# Fitting a nanobody to an FHA domain-containing protein

The site on this FHA domain-containing protein from Actinomycetota poses a mixed chemical problem. Its helices display leucines alongside charged side chains, and a neighbouring loop offers exposed backbone. A binder must cover the nonpolar surface while giving partners to the polar groups it removes from water.

Target: MAPYLDVRKAAGSELFALETDQMTLGSDAANDITVSDRKVSRVHAVLQRYSVGWFLRDLDSTNGTYIKGVRLSSVHQLRHGDEIRVGDTTVVYRDPATISDPHRTLVTEPPPELTRREREVLIVLCRPLLSGGPFVEPASVRQMAKQLHVTEAAIKDHLGNLYRKFEIEGTGERRRLRLANEVLERGALTVAELRDGDAGTAT

Starting nanobody: QVQLVESGGGLVQAGGSLRLSCAASGSISRYLQTGWYRQAPGKQRELVAAIRRLVPTYYADSVKGRFTLSRDNAKNTVYLQMNSLKPEDTAVYYCNVNGSDEYWGQGTQVTVSS

Predicted starting complex, target first:
């Protein structure tokens, strides 16, 4: 039996099974888990499954995501009975089976914790990979500097820190592609974040 | 390290079909791009078809509707089904993965006689 979310409403509960490895939560009907609440962002949070469990991450929502009254500032591993608050809505995580998940081929753990700035840099790096053309190229340092309104030296500093954080080896241009590949493989960014207009362009 | 071994090339008459296989020594589903290039004598190498992580499968205009790329993740194998072959499809076909690193197969010859 898969874990599920119990979205509590005044008239009762709506249950959403966690059936895929990545599920979005928000007020927009296109989310996997729709929360009809005016204080909930259109794409508010994401739930991601790893071999060690399910994790919740706030997607820079307007009003934040709370567990036990504490605003999430980083990815949080969900435990049975966790009460998640988004807007005025309470969502309860339930895991009736505590073991024996057949998803043994999953990435073992979530990627390293990212600051908001690091996430913005990675989004700009990876966004060109959404193009339909024949080339597999992440953003150049010059393109990133332009989009983030910083110097190329600042971009190189950010990239250097990210190479260390993701343990990216080597030198030269391939490092940006290796970083982009690792970021996407480990789920550090979602497709939703890459397609979100320029909401993450400010510091 | 990933080793790529192509098979399934050969001589075929125009209008015929071939299925190319590319067996990988390790997981290929994690790469940003996996697919096939081809190179005819005296021509530049061109991307024929590729499975890509974030976007639909790419096909070169010259092969759309005739070629189908598929992947079997359990076997770490990529297939290129080539139907309605033309003499212009004559080339060496190379399996390629690209992402964290880039790897190439040794190539397999496809010859389409008129």
């Amino acid at each position: 039996m898969a874990p599920y979310l119990d979205v509590r409403k005044a008239a009762g509960s709506e249950l959403f099974a966690l059936e895929t490895d990545q599920m979005t939560l928000g007020s927009d009907a296109a989310n996997d888990i729709t929360v009809s609440d005016r204080k909930v962002s259109r794409v508010h949070a994401v739930l991601q499954r790893y071999s060690v469990g399910w994790f919740l991450r706030d997607l820079d929502s307007t009003n934040g995501t709370y567990i036990k009254g504490v605003r999430l500032s980083s990815v949080h591993q969900l435990r049975h009975g966790d009460e998640i608050r988004v807007g005025d809505t309470t969502v309860v995580y339930r895991d009736p089976a505590t073991i024996s998940d057949p998803h043994r081929t999953l990435v073992t753990e979530p990627p390293p914790e990212l600051t908001r700035r690091e996430r913005e840099v990675l989004i700009v790096l990876c966004r060109p990979l959404l193009s339909g053309g024949p080339f597999v190229e992440p953003a150049s340092v010059r393109q990133m500097a332009k989009q983030l309104h910083v110097t190329e030296a600042a971009i190189k500093d950010h990239l250097g820190n990210l190479y260390r954080k993701f343990e990216i080896e080597g030198t030269g241009e391939r490092r940006r592609l290796r970083l982009a590949n690792e970021v996407l493989e480990r789920g550090a960014l979602t497709v939703a974040e890459l397609r979100d207009g320029d909401a993450g362009t400010a510091t | 390290q990933v080793q790529l071994v192509e098979s399934g090339g050969g001589l075929v008459q125009a209008g015929g079909s071939l299925r190319l296989s590319c067996a990988a020594s390790g997981s290929i589903s994690r790469y940003l791009q996996t697919g096939w290039y081809r190179q005819a004598p005296g021509k530049q190498r061109e991307l024929v078809a590729a499975i890509r992580r974030l976007v639909p499968t790419y096909y070169a205009d010259s092969v759309k509707g005739r070629f189908t790329l598929s992947r079997d993740n359990a076997k770490n194998t990529v297939y290129l089904q080539m139907n309605s072959l033309k003499p212009e499809d004559t080339a060496v076909y190379y399996c390629n993965v690209n992402g964290s690193d880039e790897y190439w197969g040794q190539g397999t010859q496809v010859t389409v006689s008129s």

All structures and outcomes here are computed, and none is confirmed by experiment. Numbering is sequential along each chain and follows no antibody scheme. Substitutions are made in the template, the best nanobody so far.

## Trial 1

Asn98Tyr replaces a CDR3 residue that hydrogen-bonds to target Arg174. The prediction is a worse binder. No reliable pose emerges, but the ring may be too bulky for the amide's place.

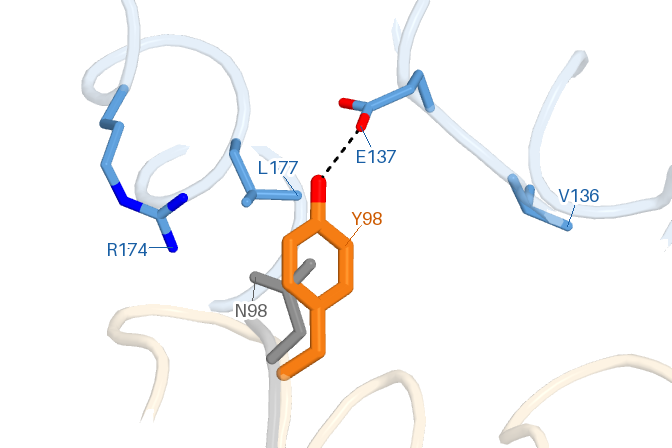
Asn98Tyr near target Arg174 and Leu177, with the old side chain gray, the new orange and target residues blue. Here and below, any dashes link polar atoms that lie close in one sampled model; a bond that most other predictions lack is treated as absent in the text.

## Trial 2

Arg30His, Arg53Trp and Leu54Phe come together. Arg30 forms a salt bridge with target Glu185, Arg53 touches target Leu184, and Leu54 lies against target Leu129, Leu130 and Leu184. Binding is predicted to be tighter, and this variant becomes the template.

His30 hydrogen-bonds to Glu185, and Trp53 spreads across target Asn181, Leu184 and Glu185. Phe54 meets target Leu184 and Val191, adding a backbone hydrogen bond to target Arg195. Broader aromatic packing may help, although no substitution is isolated.

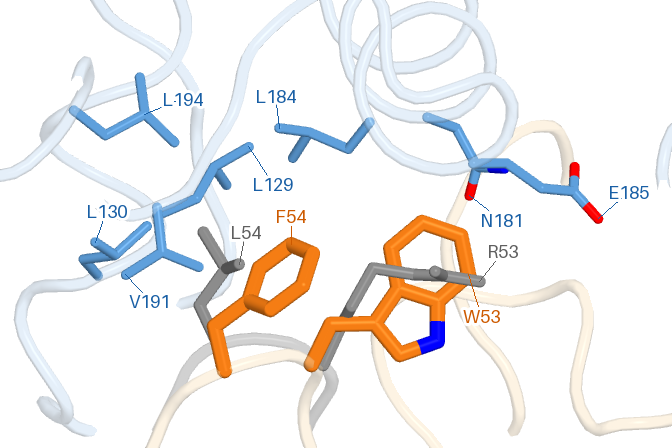
Leu54Phe and Arg53Trp near target Asn181, Leu184, Glu185 and Val191.

## Trial 3

Arg52Leu alters a CDR2 residue that hydrogen-bonds to the backbone of target Gly133 and Pro134. Modelled engagement wanes sharply. The complex is uncertain, plausibly because leucine's side chain cannot donate those bonds.

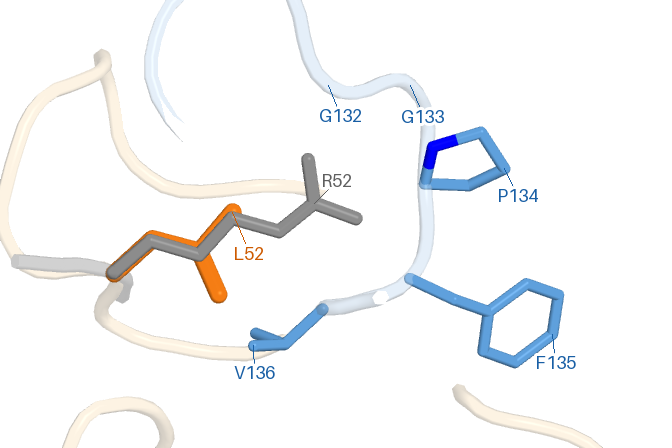
Arg52Leu beside the target loop from Gly132 to Val136.

## Trial 4

Gln33Glu, Arg52Ile and Glu102Tyr alter, respectively, a contact with target Val136, the bonds to the target loop and a salt bridge to target Arg174. Predicted affinity is much lower. There is no dependable pose, though losing two polar anchors could explain the fall.

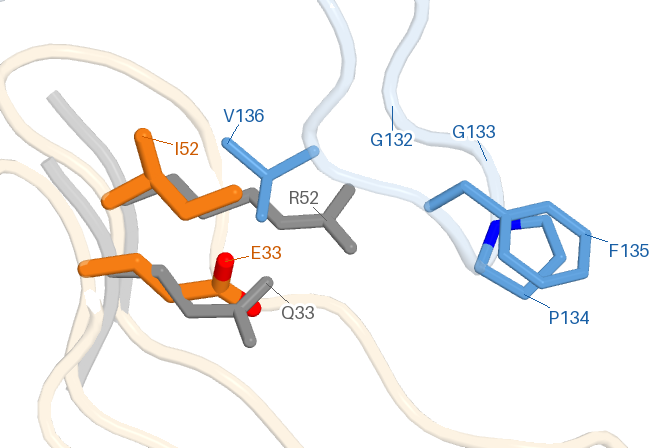
Arg52Ile and Gln33Glu laid onto the template's pose, near target Gly133, Pro134 and Val136.

## Trial 5

Asn98Thr, Gly99Ala and Ser100Gln rewrite part of CDR3. Asn98 and the Gly99 backbone hydrogen-bond to target Arg174, and Ser100 to target Arg178 and Asn181. Computed affinity is severely compromised. The binder cannot be placed reliably, perhaps because this network needs a precise loop shape.

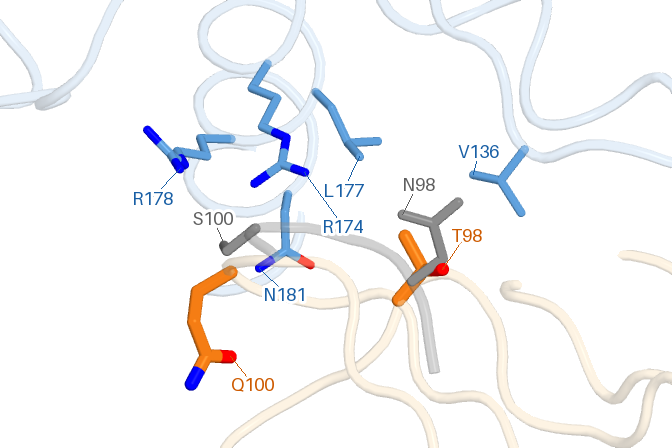
Ser100Gln and Asn98Thr near target Arg174, Arg178 and Asn181.

## Trial 6

His30Arg and Trp53Met change two partners of target Asn181 and Glu185, while Thr34Leu changes a residue without lasting target contact. The result is a worse predicted binder.

Arg30 lacks the hydrogen bond to Glu185, and Met53 touches only target Leu184. These losses may outweigh a regained contact between binder Leu32 and target Val136.

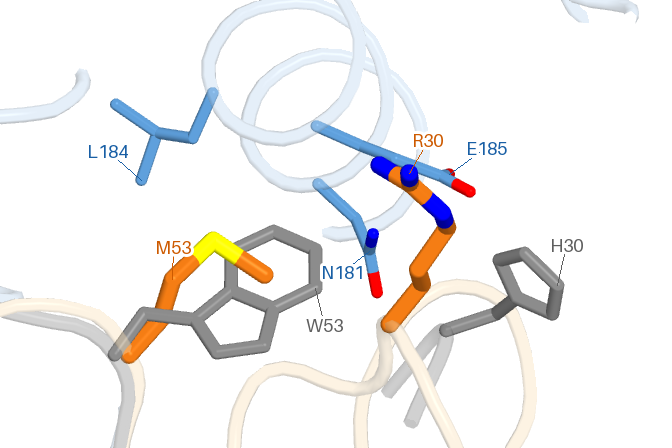
His30Arg and Trp53Met near target Asn181, Leu184 and Glu185.

## Trial 7

Val55Thr exchanges a methyl for a hydroxyl in a side chain resting on target Leu130. Binding is expected to be looser than the template's.

Thr55 still touches Leu130, but binder His30 and Phe54 each lose a hydrogen bond, and Trp53 leaves target Asn181. Polarity beside the leucine may unsettle the surrounding fit.

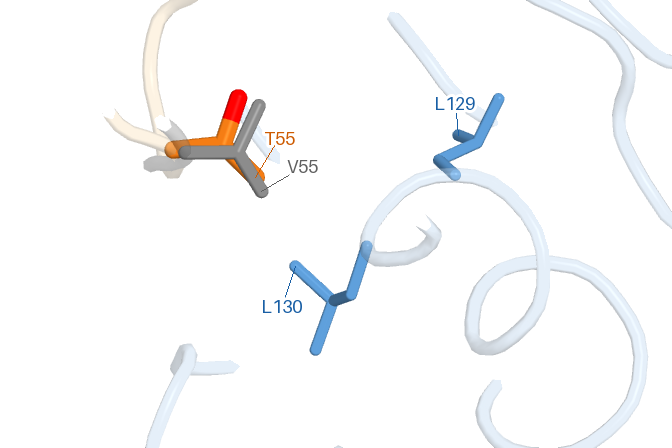
Val55Thr near target Leu129 and Leu130.

## Trial 8

Arg52Tyr, Ser100Asn and Asp101Asn affect the bonds to the target loop, hydrogen bonds to target Arg178 and Asn181, and a salt bridge to Arg178. Predicted engagement falls steeply. No trustworthy pose results, and removing two paired charged groups is only one possible cause.

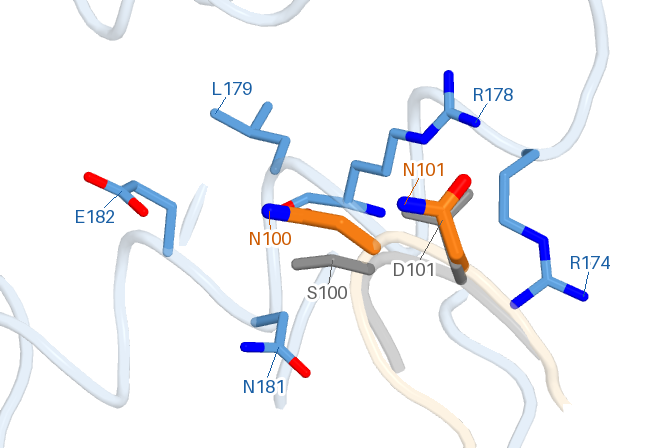
Ser100Asn and Asp101Asn laid onto the template's pose, near target Arg178 and Asn181.

## Trial 9

Leu32Thr changes a CDR1 residue lying against target Leu177 and Asn181. Modelled affinity is much lower. The pose is unresolved, but a shorter, more polar side chain probably fills this space poorly.

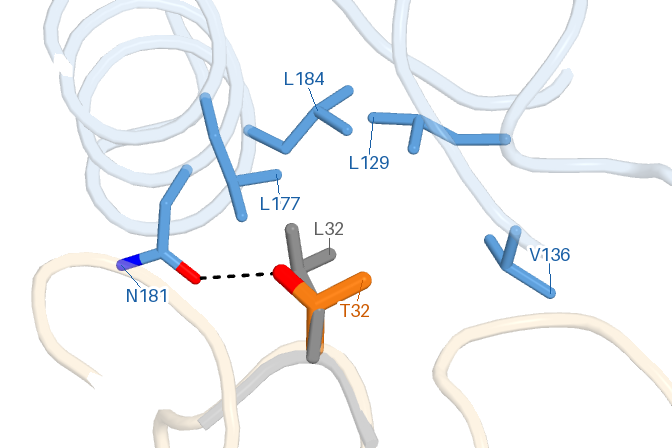
Leu32Thr near target Leu129, Leu177 and Asn181.

## Trial 10

Arg52Ser, Phe54Tyr and Asp101Asn alter the partners of the target loop, target Leu184 and Val191, and target Arg178, respectively. Predicted affinity is badly compromised. Without a reliable pose, lost polar bonds and a hydroxyl on nonpolar surface both remain possible explanations.

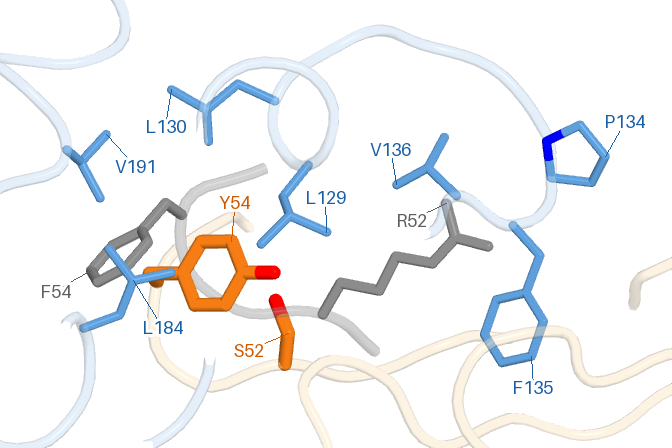
Phe54Tyr and Arg52Ser near target Pro134, Leu184 and Val191.

## Trial 11

Leu32Phe, Thr34Lys and Val55Thr are combined. Leu32 touches target Leu177 and Asn181, Thr34 has no steady partner, and Val55 touches target Leu130. The prediction is a better binder, and all three substitutions enter the template.

Phe32 reaches target Leu129, Val136 and Leu184 while keeping its backbone bond to Asn181. Lys34 makes no lasting contact, and Thr55 stays on Leu130. Binder Arg52 trades its bond to target Pro134 for packing against Val136. Since Val55Thr alone is unfavorable, better filling by Phe32 is a plausible explanation, though its effect is not isolated.

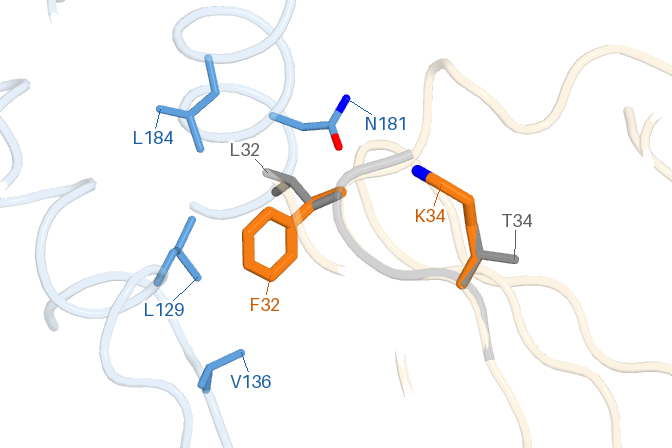
Leu32Phe and Thr34Lys, with the old binder laid onto the new pose, and target Leu129, Val136 and Leu184.

## Trial 12

Arg52Ser, Gly99Trp and Asp101Pro replace residues bonded to target Gly133, Arg174 and Arg178, respectively. Binding is predicted to be far looser. No dependable complex emerges; besides removing polar partners, these substitutions may distort CDR3.

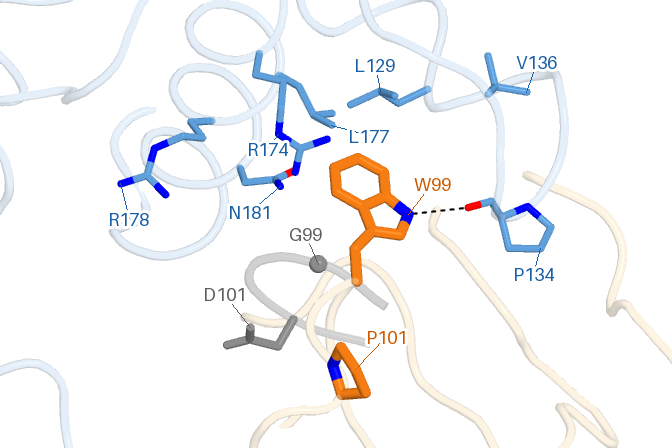
Gly99Trp and Asp101Pro near target Arg174, Leu177 and Arg178.

## Trial 13

Tyr31Gln changes a CDR1 residue that only grazes target Asn181. Modelled engagement intensifies, and the variant becomes the template.

Gln31 is just as peripheral. The pose shifts, with binder His30 leaving target Glu185 and Phe32 leaving target Val136. These contacts do not explain the gain.

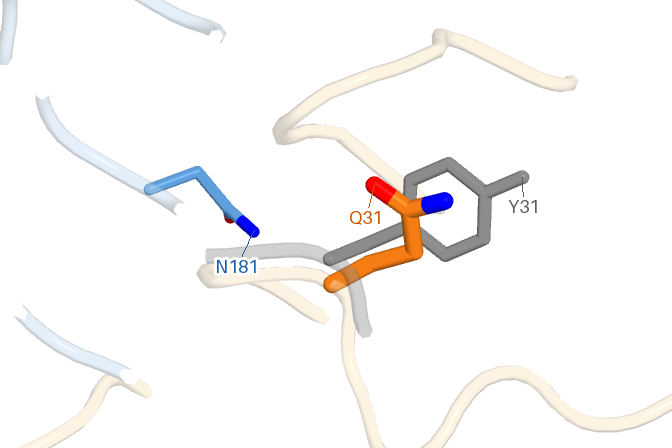
Tyr31Gln near target Asn181, with the old binder laid onto the new pose.

## Trial 14

Trp53Leu replaces the ring system covering target Asn181, Leu184 and Glu185. Predicted affinity is lower.

Leu53 keeps Leu184 and Glu185 but misses Asn181, to which binder Ser100 also loses a hydrogen bond. Although binder His30 and Phe32 recover some packing, tryptophan's breadth appears to suit this helix better.

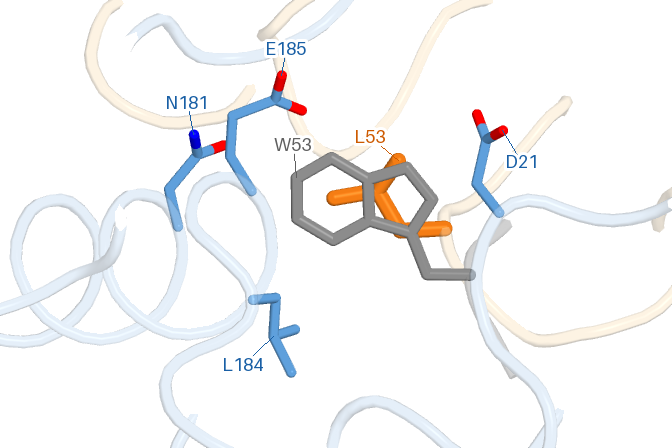
Trp53Leu near target Asn181, Leu184 and Glu185.

## Trial 15

Ser29Thr, Gln33Ala and Tyr58Asn come together. Ser29 brushes target Asp21 and Thr105, Gln33 brushes target Val136, and Tyr58 rests on target Gly133 and Pro134. Computed affinity is greatly reduced.

In a shifted pose, Thr29 has no steady contact, Ala33 still skims Val136, and Asn58 hydrogen-bonds to the backbone of target Gly132. That bond may be a poor exchange for a ring against proline.

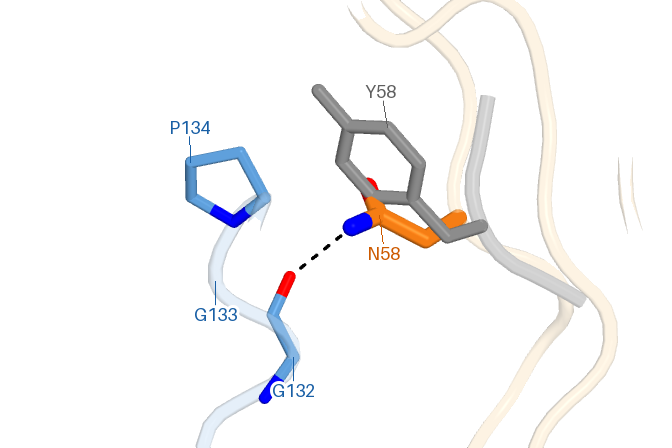
Tyr58Asn near target Gly132, Gly133 and Pro134.

## Trial 16

Ser27Ile, His30Tyr and Gly99Leu are combined. Ser27 lightly contacts target Thr105, while His30 and Gly99 make backbone hydrogen bonds to target Asn181 and Arg174, respectively. The prediction is a far worse binder. Its placement is uncertain, with crowding at binder position 99 one possible cause.

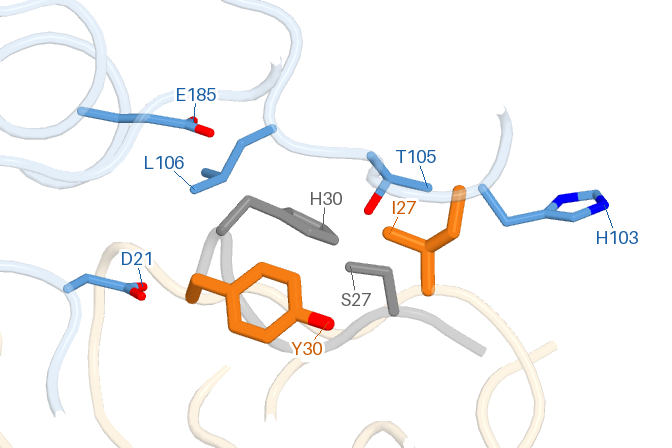
His30Tyr and Ser27Ile laid onto the template's pose, near target Thr105 and Glu185.

## What the target wants

The best design is the template from trial 13, predicted to bind far better than the start. It carries Arg30His, Tyr31Gln, Leu32Phe, Thr34Lys, Arg53Trp, Leu54Phe and Val55Thr.

Final nanobody: QVQLVESGGGLVQAGGSLRLSCAASGSISHQFQKGWYRQAPGKQRELVAAIRWFTPTYYADSVKGRFTLSRDNAKNTVYLQMNSLKPEDTAVYYCNVNGSDEYWGQGTQVTVSS

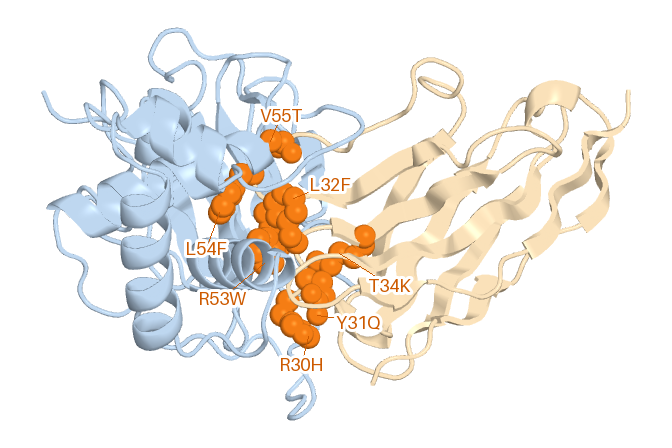
The final complex, with the target pale blue, the binder pale orange and side chains that differ from the start as orange spheres.

The predictions favor aromatic side chains at binder positions 32, 53 and 54, covering target Leu184 and neighbours such as Leu129 and Val191. They also favor keeping binder Arg52 to hydrogen-bond with the target loop, and Tyr58 to lie against its proline.

In CDR3 they favor the original small and acidic residues: Asn98, Gly99 and Glu102 for target Arg174, and Ser100 and Asp101 for target Arg178. Every variant altering this stretch fares worse, although only position 98 is tested alone.

The clearest things to avoid are a nonpolar replacement for Arg52, a small polar residue at 32, a smaller side chain at 53 and a bulky ring at 98. Overall, the predictions favor broad nonpolar coverage from CDR1 and CDR2 with the polar anchors left in place.